Interviewer: What is the target, and where does the binder sit?

Designer: It is a 4-oxalocrotonate tautomerase-like domain-containing protein from Undibacterium. The site is a strand and a neighbouring helix, met by the first strand and second helix of a 90-residue minibinder. Nothing here is measured: structures and binding effects alike are a model's predictions.

Interviewer: The target sequence is: MPYVQINTIKGMLNTEQKQRLLEKIADALVEIEGGGNPEFKKSVWINIQESEAEGWSMSGLRPSSQQIAQFTAARDARGNKQNEEGAA

The starting binder, our initial working design, is: DNDDDDAAGGLPFLLIRINVVSDTLPVSVELVAEVIADAGEDPVEVADEALREMLREARREARRRARAEARRARSNGGYRLRLTIRFRAQ

This is the structural model for those sequences.
Amino acid sequence: MPYVQINTIKGMLNTEQKQRLLEKIADALVEIEGGGNPEFKKSVWINIQESEAEGWSMSGLRPSSQQIAQFTAARDARGNKQNEEGAA
Amino acid sequence: DNDDDDAAGGLPFLLIRINVVSDTLPVSVELVAEVIADAGEDPVEVADEALREMLREARREARRRARAEARRARSNGGYRLRLTIRFRAQ
């Protein structure tokens, strides 16, 4: 039974992105580990664990909550720009 | 002052840890991947791509290990494979 632990920085993924991530990972496991059998998805457990940015050190990179907020704001603004421009 | 303003460096932001015990992986496998995505990247798509590459590599390696262990048989009560993989978008 595959168990997937995903550790990420708090604020890096919004709720919609987390739901999409859970679906994508389950689908990848079904395809690659489960041989494409959709029943394999019933064997998959996935947990997303979030930790404060200040509690991370990643190969010497220590992010801050402000960096995370700026990073995600840039992503969010790009998505909003697409939605606003879609009618033109 | 515009040299690298849009070239936001990627942040390693996602650590994927998978513990897999299955009939296609005859040993317990622990996979660890650090995923890096730029602000212009969809983090979900980057993670999906990284996961798929990691799983394919791990499956191939686990099968090779299972063959080698079948020749040696058992040893110290078990065998675990640990891989650490880093991915960057693009």
């Amino acid at each position: 039974m595959p168990y997937v632990q995903i550790n990420t920085i708090k604020g890096m993924l919004n709720t919609e992105q987390k739901q999409r991530l859970l679906e994508k990972i389950a689908d990848a496991l079904v395809e690659i580990e489960g041989g494409g059998n959709p029943e394999f998805k019933k064997s998959v457990w996935i947990n997303i664990q979030e930790s404060e940015a200040e509690g991370w050190s990643m190969s010497g990179l220590r992010p801050s909550s402000q960096q995370i907020a700026q990073f995600t704001a840039a992503r969010d603004a790009r998505g909003n720009k697409q939605n606003e421009e879609g009618a033109a | 002052d515009n040299d690298d303003d849009d070239a936001a460096g990627g942040l390693p932001f996602l650590l994927i840890r998978i513990n897999v015990v299955s009939d296609t992986l005859p040993v317990s496998v622990e996979l660890v991947a650090e995923v890096i995505a730029d602000a212009g990247e969809d983090p979900v798509e980057v993670a999906d791509e990284a996961l798929r590459e990691m799983l394919r590599e791990a499956r191939r390696e686990a099968r090779r290990r299972a063959r080698a262990e079948a020749r040696r048989a058992r040893s110290n009560g078990g065998y675990r494979l640990r891989l650490t993989i880093r991915f960057r978008a693009q």

What happens with the binder swaps p.Asp42Tyr and p.Leu51Lys?

Designer: This mutant is far less likely to bind, by the model, and cannot be placed reliably. Loop residue Asp42 normally forms a salt bridge with target Arg20, while helical Leu51 rests against target Ile25 and Ala28. Losing the bridge or putting charge on that greasy patch could be responsible.

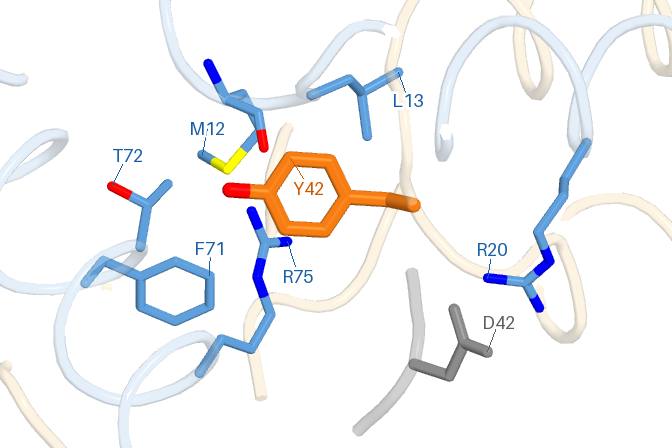
Position of p.Asp42Tyr, overlaid on the earlier pose near target Arg20, Phe71 and Arg75, with the old side chain gray, the new orange and target residues blue. In every panel, a dashed line is a polar contact in that particular model; some don't hold up in repeat predictions, and the text doesn't count them.

Interviewer: And p.Phe13Leu with p.Val21Lys?

Designer: Predicted binding is about as likely as before. On the first strand, Leu13 gives up phenylalanine's contact with target Ile9. Position 21 makes its backbone hydrogen bond to target Tyr3 instead of Met1; such bonds need no particular side chain, which may explain the tolerance.

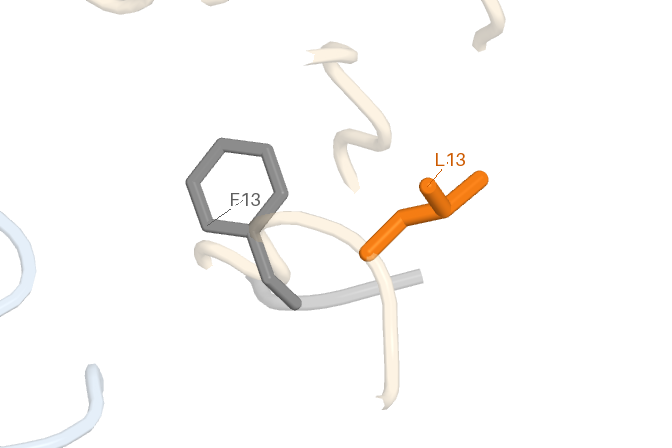
The p.Phe13Leu swap, with no target residue close enough to draw.

Interviewer: What about p.Ile18Val and p.Leu51Ser?

Designer: The model sees little difference. Both smaller side chains withdraw, strand position 18 from target Val4 and position 51 from target Ile25 and Ala28. Leucine therefore seems dispensable at 51.

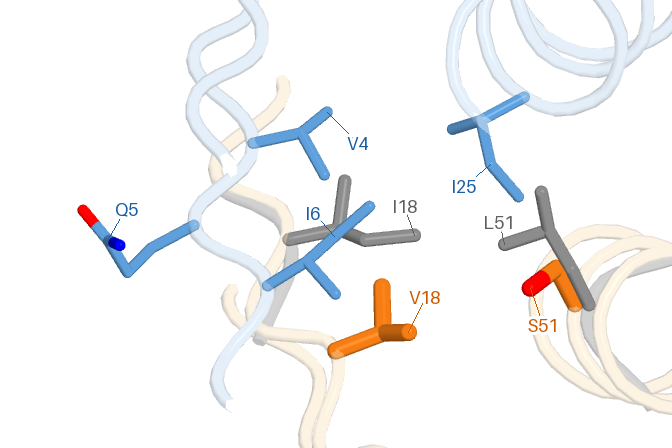
Swaps p.Ile18Val and p.Leu51Ser with target Val4, Gln5, Ile6 and Ile25.

Interviewer: How do p.Pro43Gln and p.Arg86Glu fare?

Designer: The computed chance of binding holds level. In the helix, Pro43 lies against target Leu13 and Arg75; glutamine instead meets target Phe71 and hydrogen-bonds to Arg75. Position 86, on the third strand, has little contact to lose. Binder Ser22 drops its bond to target Glu33.

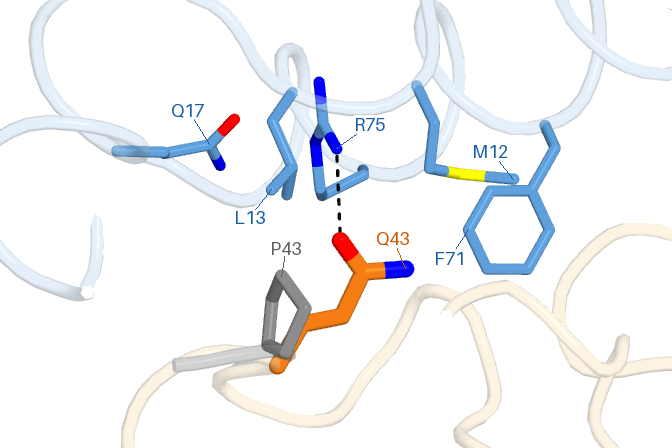
The p.Pro43Gln swap among target Leu13, Phe71 and Arg75.

Interviewer: Suppose p.Phe13Leu comes with p.Glu41Asp?

Designer: It is about equally likely to bind, by the model. Position 13 trades target Ile9 for Phe71, another hydrophobic partner, and either acid at loop position 41 only grazes target Arg75.

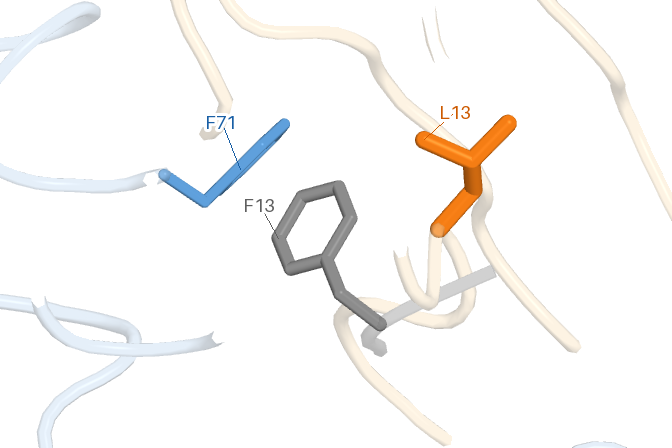
The p.Phe13Leu swap beside target Phe71.

Interviewer: What of p.Thr24Asp and p.Arg52Lys?

Designer: The prediction hardly moves. Loop position 24 loses its hydrogen bond to target Glu33. In the helix, Lys52 still leans on target Ala28 and Ile32 but lacks arginine's salt bridge to Glu31. New packing elsewhere, including binder Arg59 against target Ile32, may compensate.

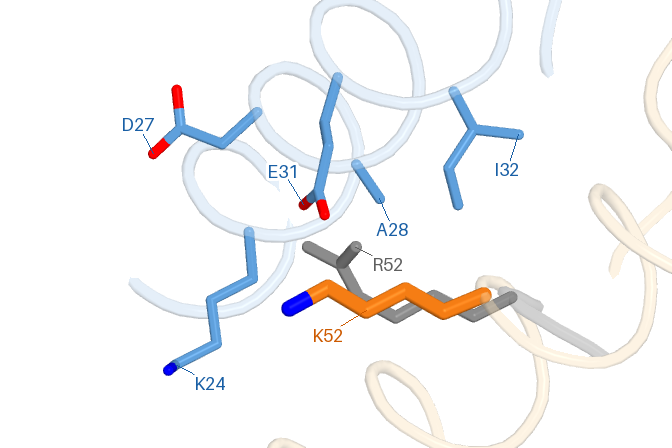
The p.Arg52Lys swap facing target Ala28, Glu31 and Ile32.

Interviewer: And p.Phe13Leu alongside p.Ser22Arg?

Designer: Binding is neither more nor less likely, by the model. On the strand, Arg22 replaces serine's hydrogen bond to target Glu33 with a salt bridge, while Leu13 leaves target Ile9 and merely brushes Met12. The added charge pair brings no evident net gain.

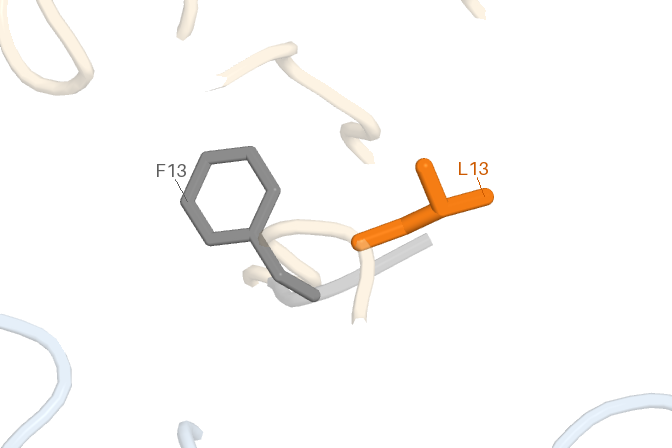
A view of p.Phe13Leu, without any target residue in drawing range.

Interviewer: What do p.Leu11Met and p.Asp38Ala do?

Designer: They leave the modelled likelihood much the same. Both sit in loops: position 11 moves from target Phe71 to Gln67, and position 38 skims target Phe71 either way.

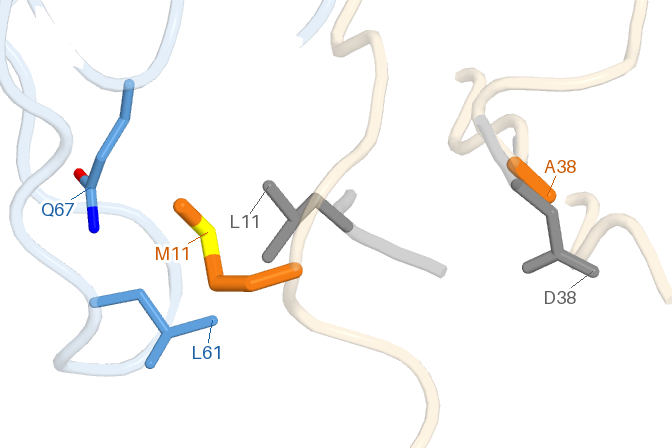
Swaps p.Leu11Met and p.Asp38Ala with target Leu61 and Gln67.

Interviewer: How about p.Ala39Met, p.Val44Lys and p.Leu51Trp?

Designer: By the model, binding becomes far less likely, with no dependable placement. Loop residue Ala39 originally touches target Phe71, and helical Val44 nestles among target Gln17, Arg20, Leu21 and Lys24. Lysine there would face positive neighbours, and tryptophan might crowd target Ile25 and Ala28, but their effects cannot be separated.

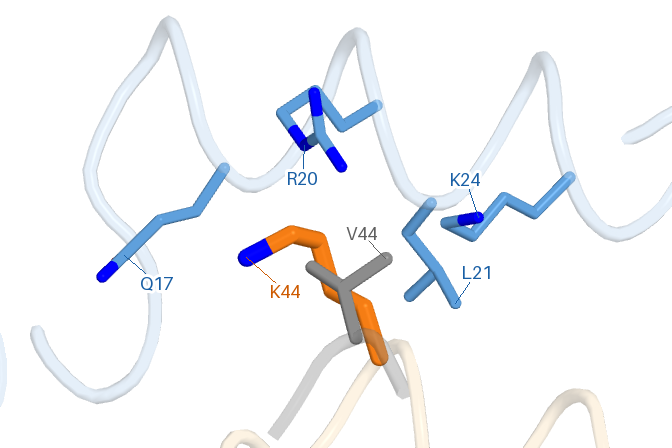
The p.Val44Lys swap amid target Gln17, Arg20, Leu21 and Lys24.

Interviewer: What follows from p.Val20Leu, p.Glu45Asn and p.Leu55Arg?

Designer: The mutant is less likely to bind, by the model, and its position is uncertain. Strand residue Val20 has only marginal contact, but in the helix Glu45 pairs with target Arg20 and Lys24, and Leu55 covers target Ala28, Leu29 and Ile32. Removing the acid or charging that hydrophobic contact could each hurt.

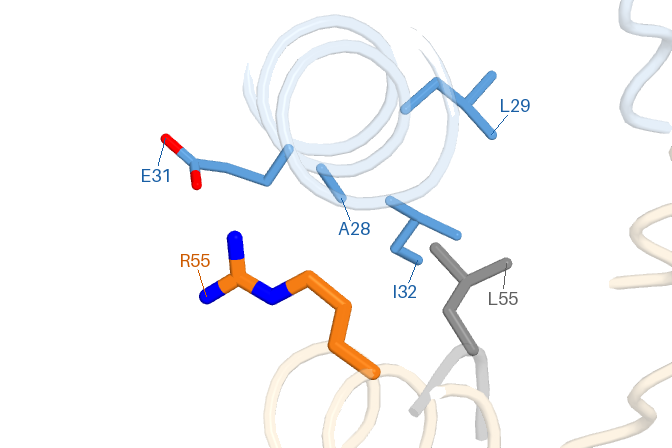
The p.Leu55Arg swap opposite target Ala28, Leu29 and Ile32.

Interviewer: And p.Leu25Tyr, p.Asp38Leu and p.Val44His?

Designer: Binding is predicted to be less likely, and no trustworthy arrangement emerges. Loop positions 25 and 38 have little contact beforehand, so suspicion falls on histidine, perhaps too large and polar for valine's niche by target Leu21.

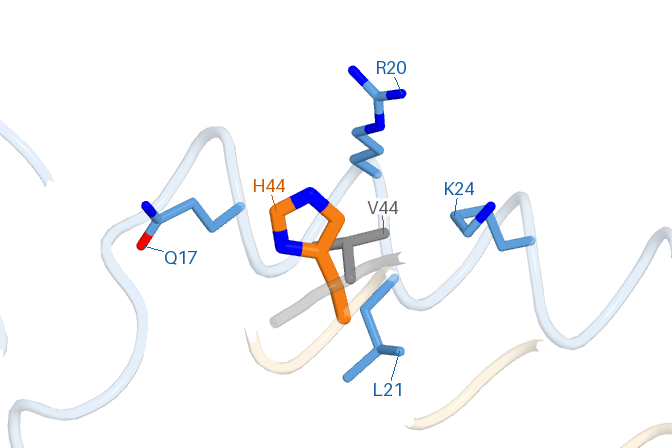
The p.Val44His swap with target Gln17, Arg20, Leu21 and Lys24.

Interviewer: What about p.Leu25Ser with p.Leu55Pro?

Designer: The model makes this one less likely to bind and cannot settle where it sits. Leu25 has no stable partner to lose. Proline removes Leu55's side chain from target Ala28, Leu29 and Ile32 and, lacking a backbone amide hydrogen, may disrupt the binder's helix. The working design is still the starting sequence.

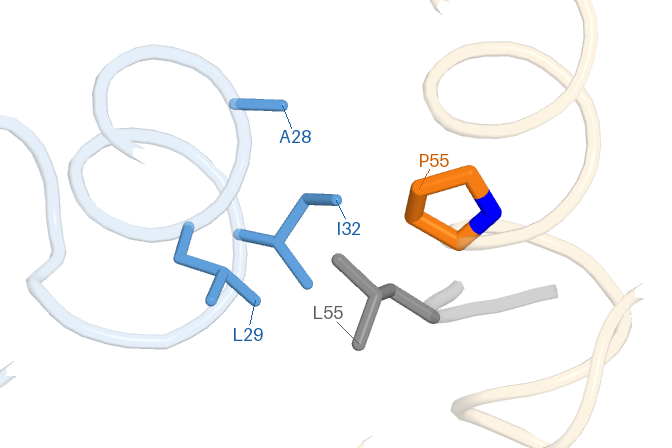
The p.Leu55Pro swap near target Ala28, Leu29 and Ile32.

Interviewer: How do p.Pro12Phe and p.Ile16Met fare?

Designer: This mutant is far more likely to bind, by the model, and becomes the working design. On the strand, Ile16 only grazes target Gln5 and Ile6, whereas flexible methionine reaches target Ile6, Leu13 and Leu21. Binder Phe13 gains target Phe71, and binder Leu14 gains target Trp56 and Met58. The strand pairing also shifts, with binder Arg17 now opposite target Asn7 instead of Gln5. Better hydrophobic filling is a plausible cause, though removing proline may help too, even with loop position 12 making no lasting contact.

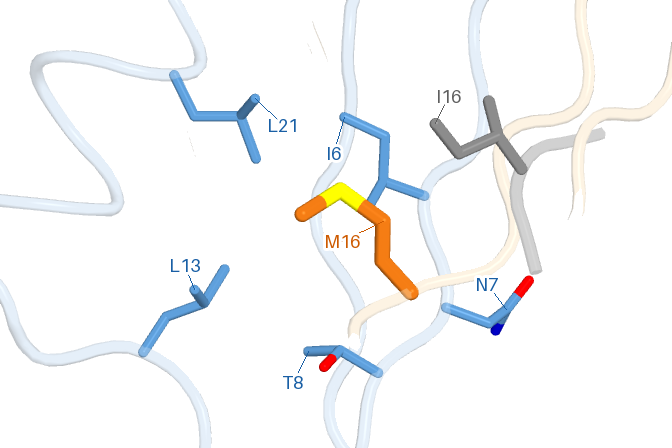
The p.Ile16Met swap among target Ile6, Leu13 and Leu21.

Interviewer: What of p.Arg17Val and p.Glu49Arg?

Designer: Together they make binding more likely, by the model, and both are kept. The contacts do not explain it: position 17 retains its backbone bond to target Asn7, and helix position 49 has no regular partner either way. Valine's preference for strands might contribute.

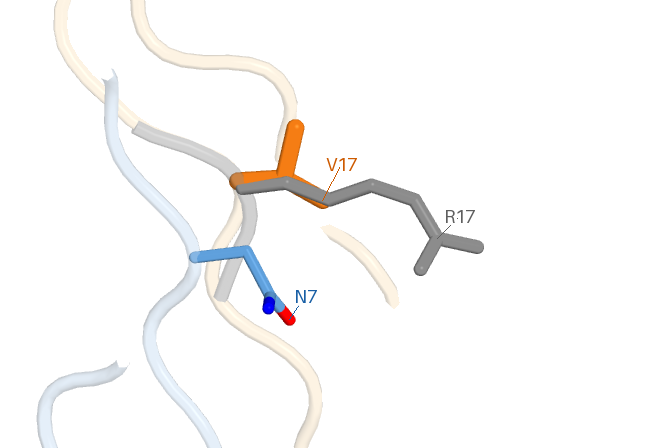
The p.Arg17Val swap beside target Asn7.

Interviewer: And p.Asp23Asn, p.Leu25Phe and p.Glu41His?

Designer: The model finds this mutant more likely to bind, so all three loop swaps join the working design. Before and after, position 25 lies against target Glu33, while 23 and 41 skim target Met1 and Arg75 respectively. These unchanged contacts leave the gain unexplained.

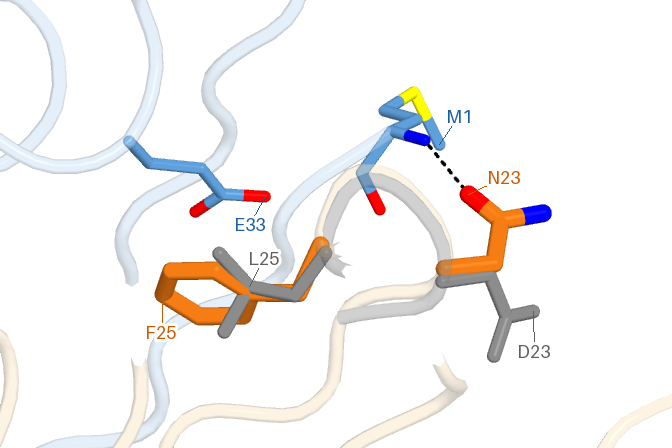
Swaps p.Leu25Phe and p.Asp23Asn with target Met1 and Glu33.

Interviewer: What do p.Asn19Leu and p.Asp48Tyr do?

Designer: Predicted binding stays about as likely, so neither is kept. Strand residue Leu19 adds packing to the existing backbone bond with target Gln5, and helical Tyr48 extends aspartate's contact with target Lys24 to Ala28. Possibly offsetting this, binder Glu45 loses target Arg20 and binder Arg52 loses target Ala28.

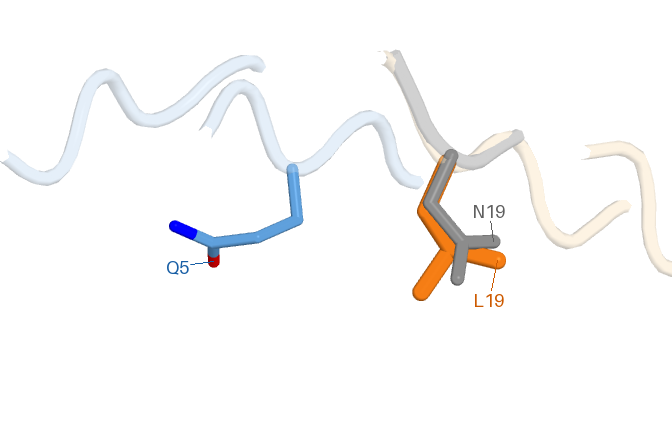
The p.Asn19Leu swap next to target Gln5.

Interviewer: How about p.Glu45Ala with p.Ala47Ile?

Designer: That mutant is far less likely to bind, by the model. Alanine abolishes the salt bridges to target Arg20 and Lys24. Nearby in the helix, Ile47 presses on target Leu21, which Ala47 scarcely reaches, yet binder Leu15, Met16 and Thr24 lose target Phe71, Leu13 and Phe40 respectively. Lost charge or added bulk may unsettle the wider interface.

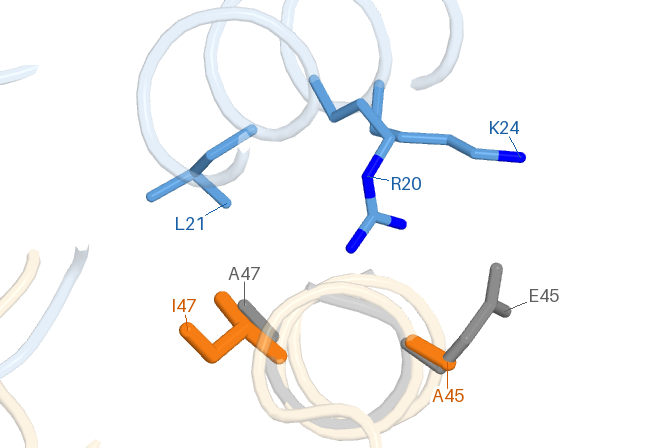
Swaps p.Glu45Ala and p.Ala47Ile facing target Arg20, Leu21 and Lys24.

Interviewer: What happens with p.Leu15Phe and p.Asn19Asp?

Designer: Binding comes out less likely in the model. Both strand positions keep their backbone bonds, to target Thr8 and Gln5, but Phe15 holds target Met12 while losing leucine's contact with Phe71. Binder Leu14, Pro43 and Glu45 also lose target Trp56, Gln17 and Arg20 respectively. The ring may fit poorly, although the new acid could share the blame.

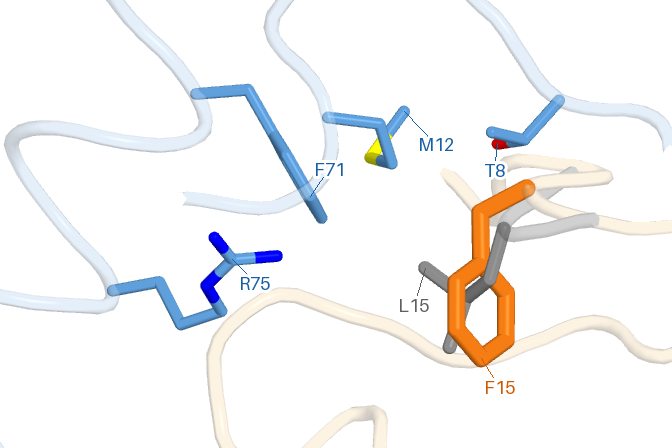
The p.Leu15Phe swap among target Thr8, Met12 and Phe71.

Interviewer: And p.Val21Tyr with p.Glu45Asp?

Designer: By the model, this pair makes binding far less likely. Tyr21 keeps the backbone bond to target Tyr3 and adds packing there, but the shorter Asp45 reaches only target Arg20, losing Lys24. Binder Tyr79 gains target Glu33, while binder Leu15, Thr24 and Phe25 lose target Phe71, Phe40 and Glu33 respectively. Either swap could drive that rearrangement.

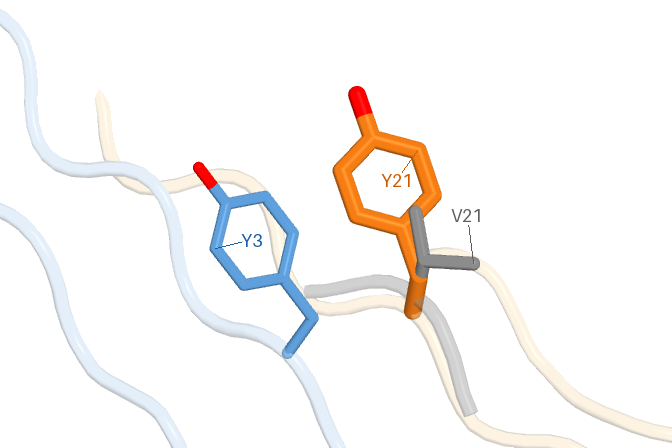
The p.Val21Tyr swap beside target Tyr3.

Interviewer: Which design comes out best overall?

Designer: The one carrying p.Pro12Phe, p.Ile16Met, p.Arg17Val, p.Asp23Asn, p.Leu25Phe, p.Glu41His and p.Glu49Arg. It is far more likely to bind than the start, by the model, and its interface is predicted with confidence.

Its sequence is: DNDDDDAAGGLFFLLMVINVVSNTFPVSVELVAEVIADAGHDPVEVADRALREMLREARREARRRARAEARRARSNGGYRLRLTIRFRAQ

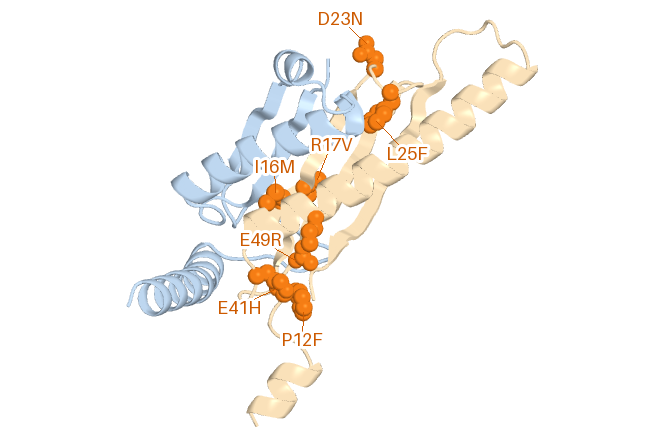
The final complex, with the target pale blue, the binder pale orange and side chains that differ from the start as orange spheres.

Interviewer: So what does this target want from a binder?

Designer: The predictions favor a strand whose positions 15, 17, 19 and 21 hydrogen-bond through the backbone to target Thr8, Asn7, Gln5 and Tyr3. Hydrophobic side chains at binder positions 13 to 16 accompany it, with methionine at 16 reaching target Ile6, Leu13 and Leu21.

On the binder's helix, they favor compact valine at 44, glutamate at 45 to span target Arg20 and Lys24, and leucine at 55 against target Ala28, Leu29 and Ile32. Position 51 tolerates serine, and 52 tolerates lysine.

They lean against lysine or histidine at 44, shorter or neutral residues at 45, lysine or tryptophan at 51, arginine or proline at 55, and possibly isoleucine at 47 or aromatic rings at 15 and 21. Each of those swaps comes with others, so these cautions remain inferences.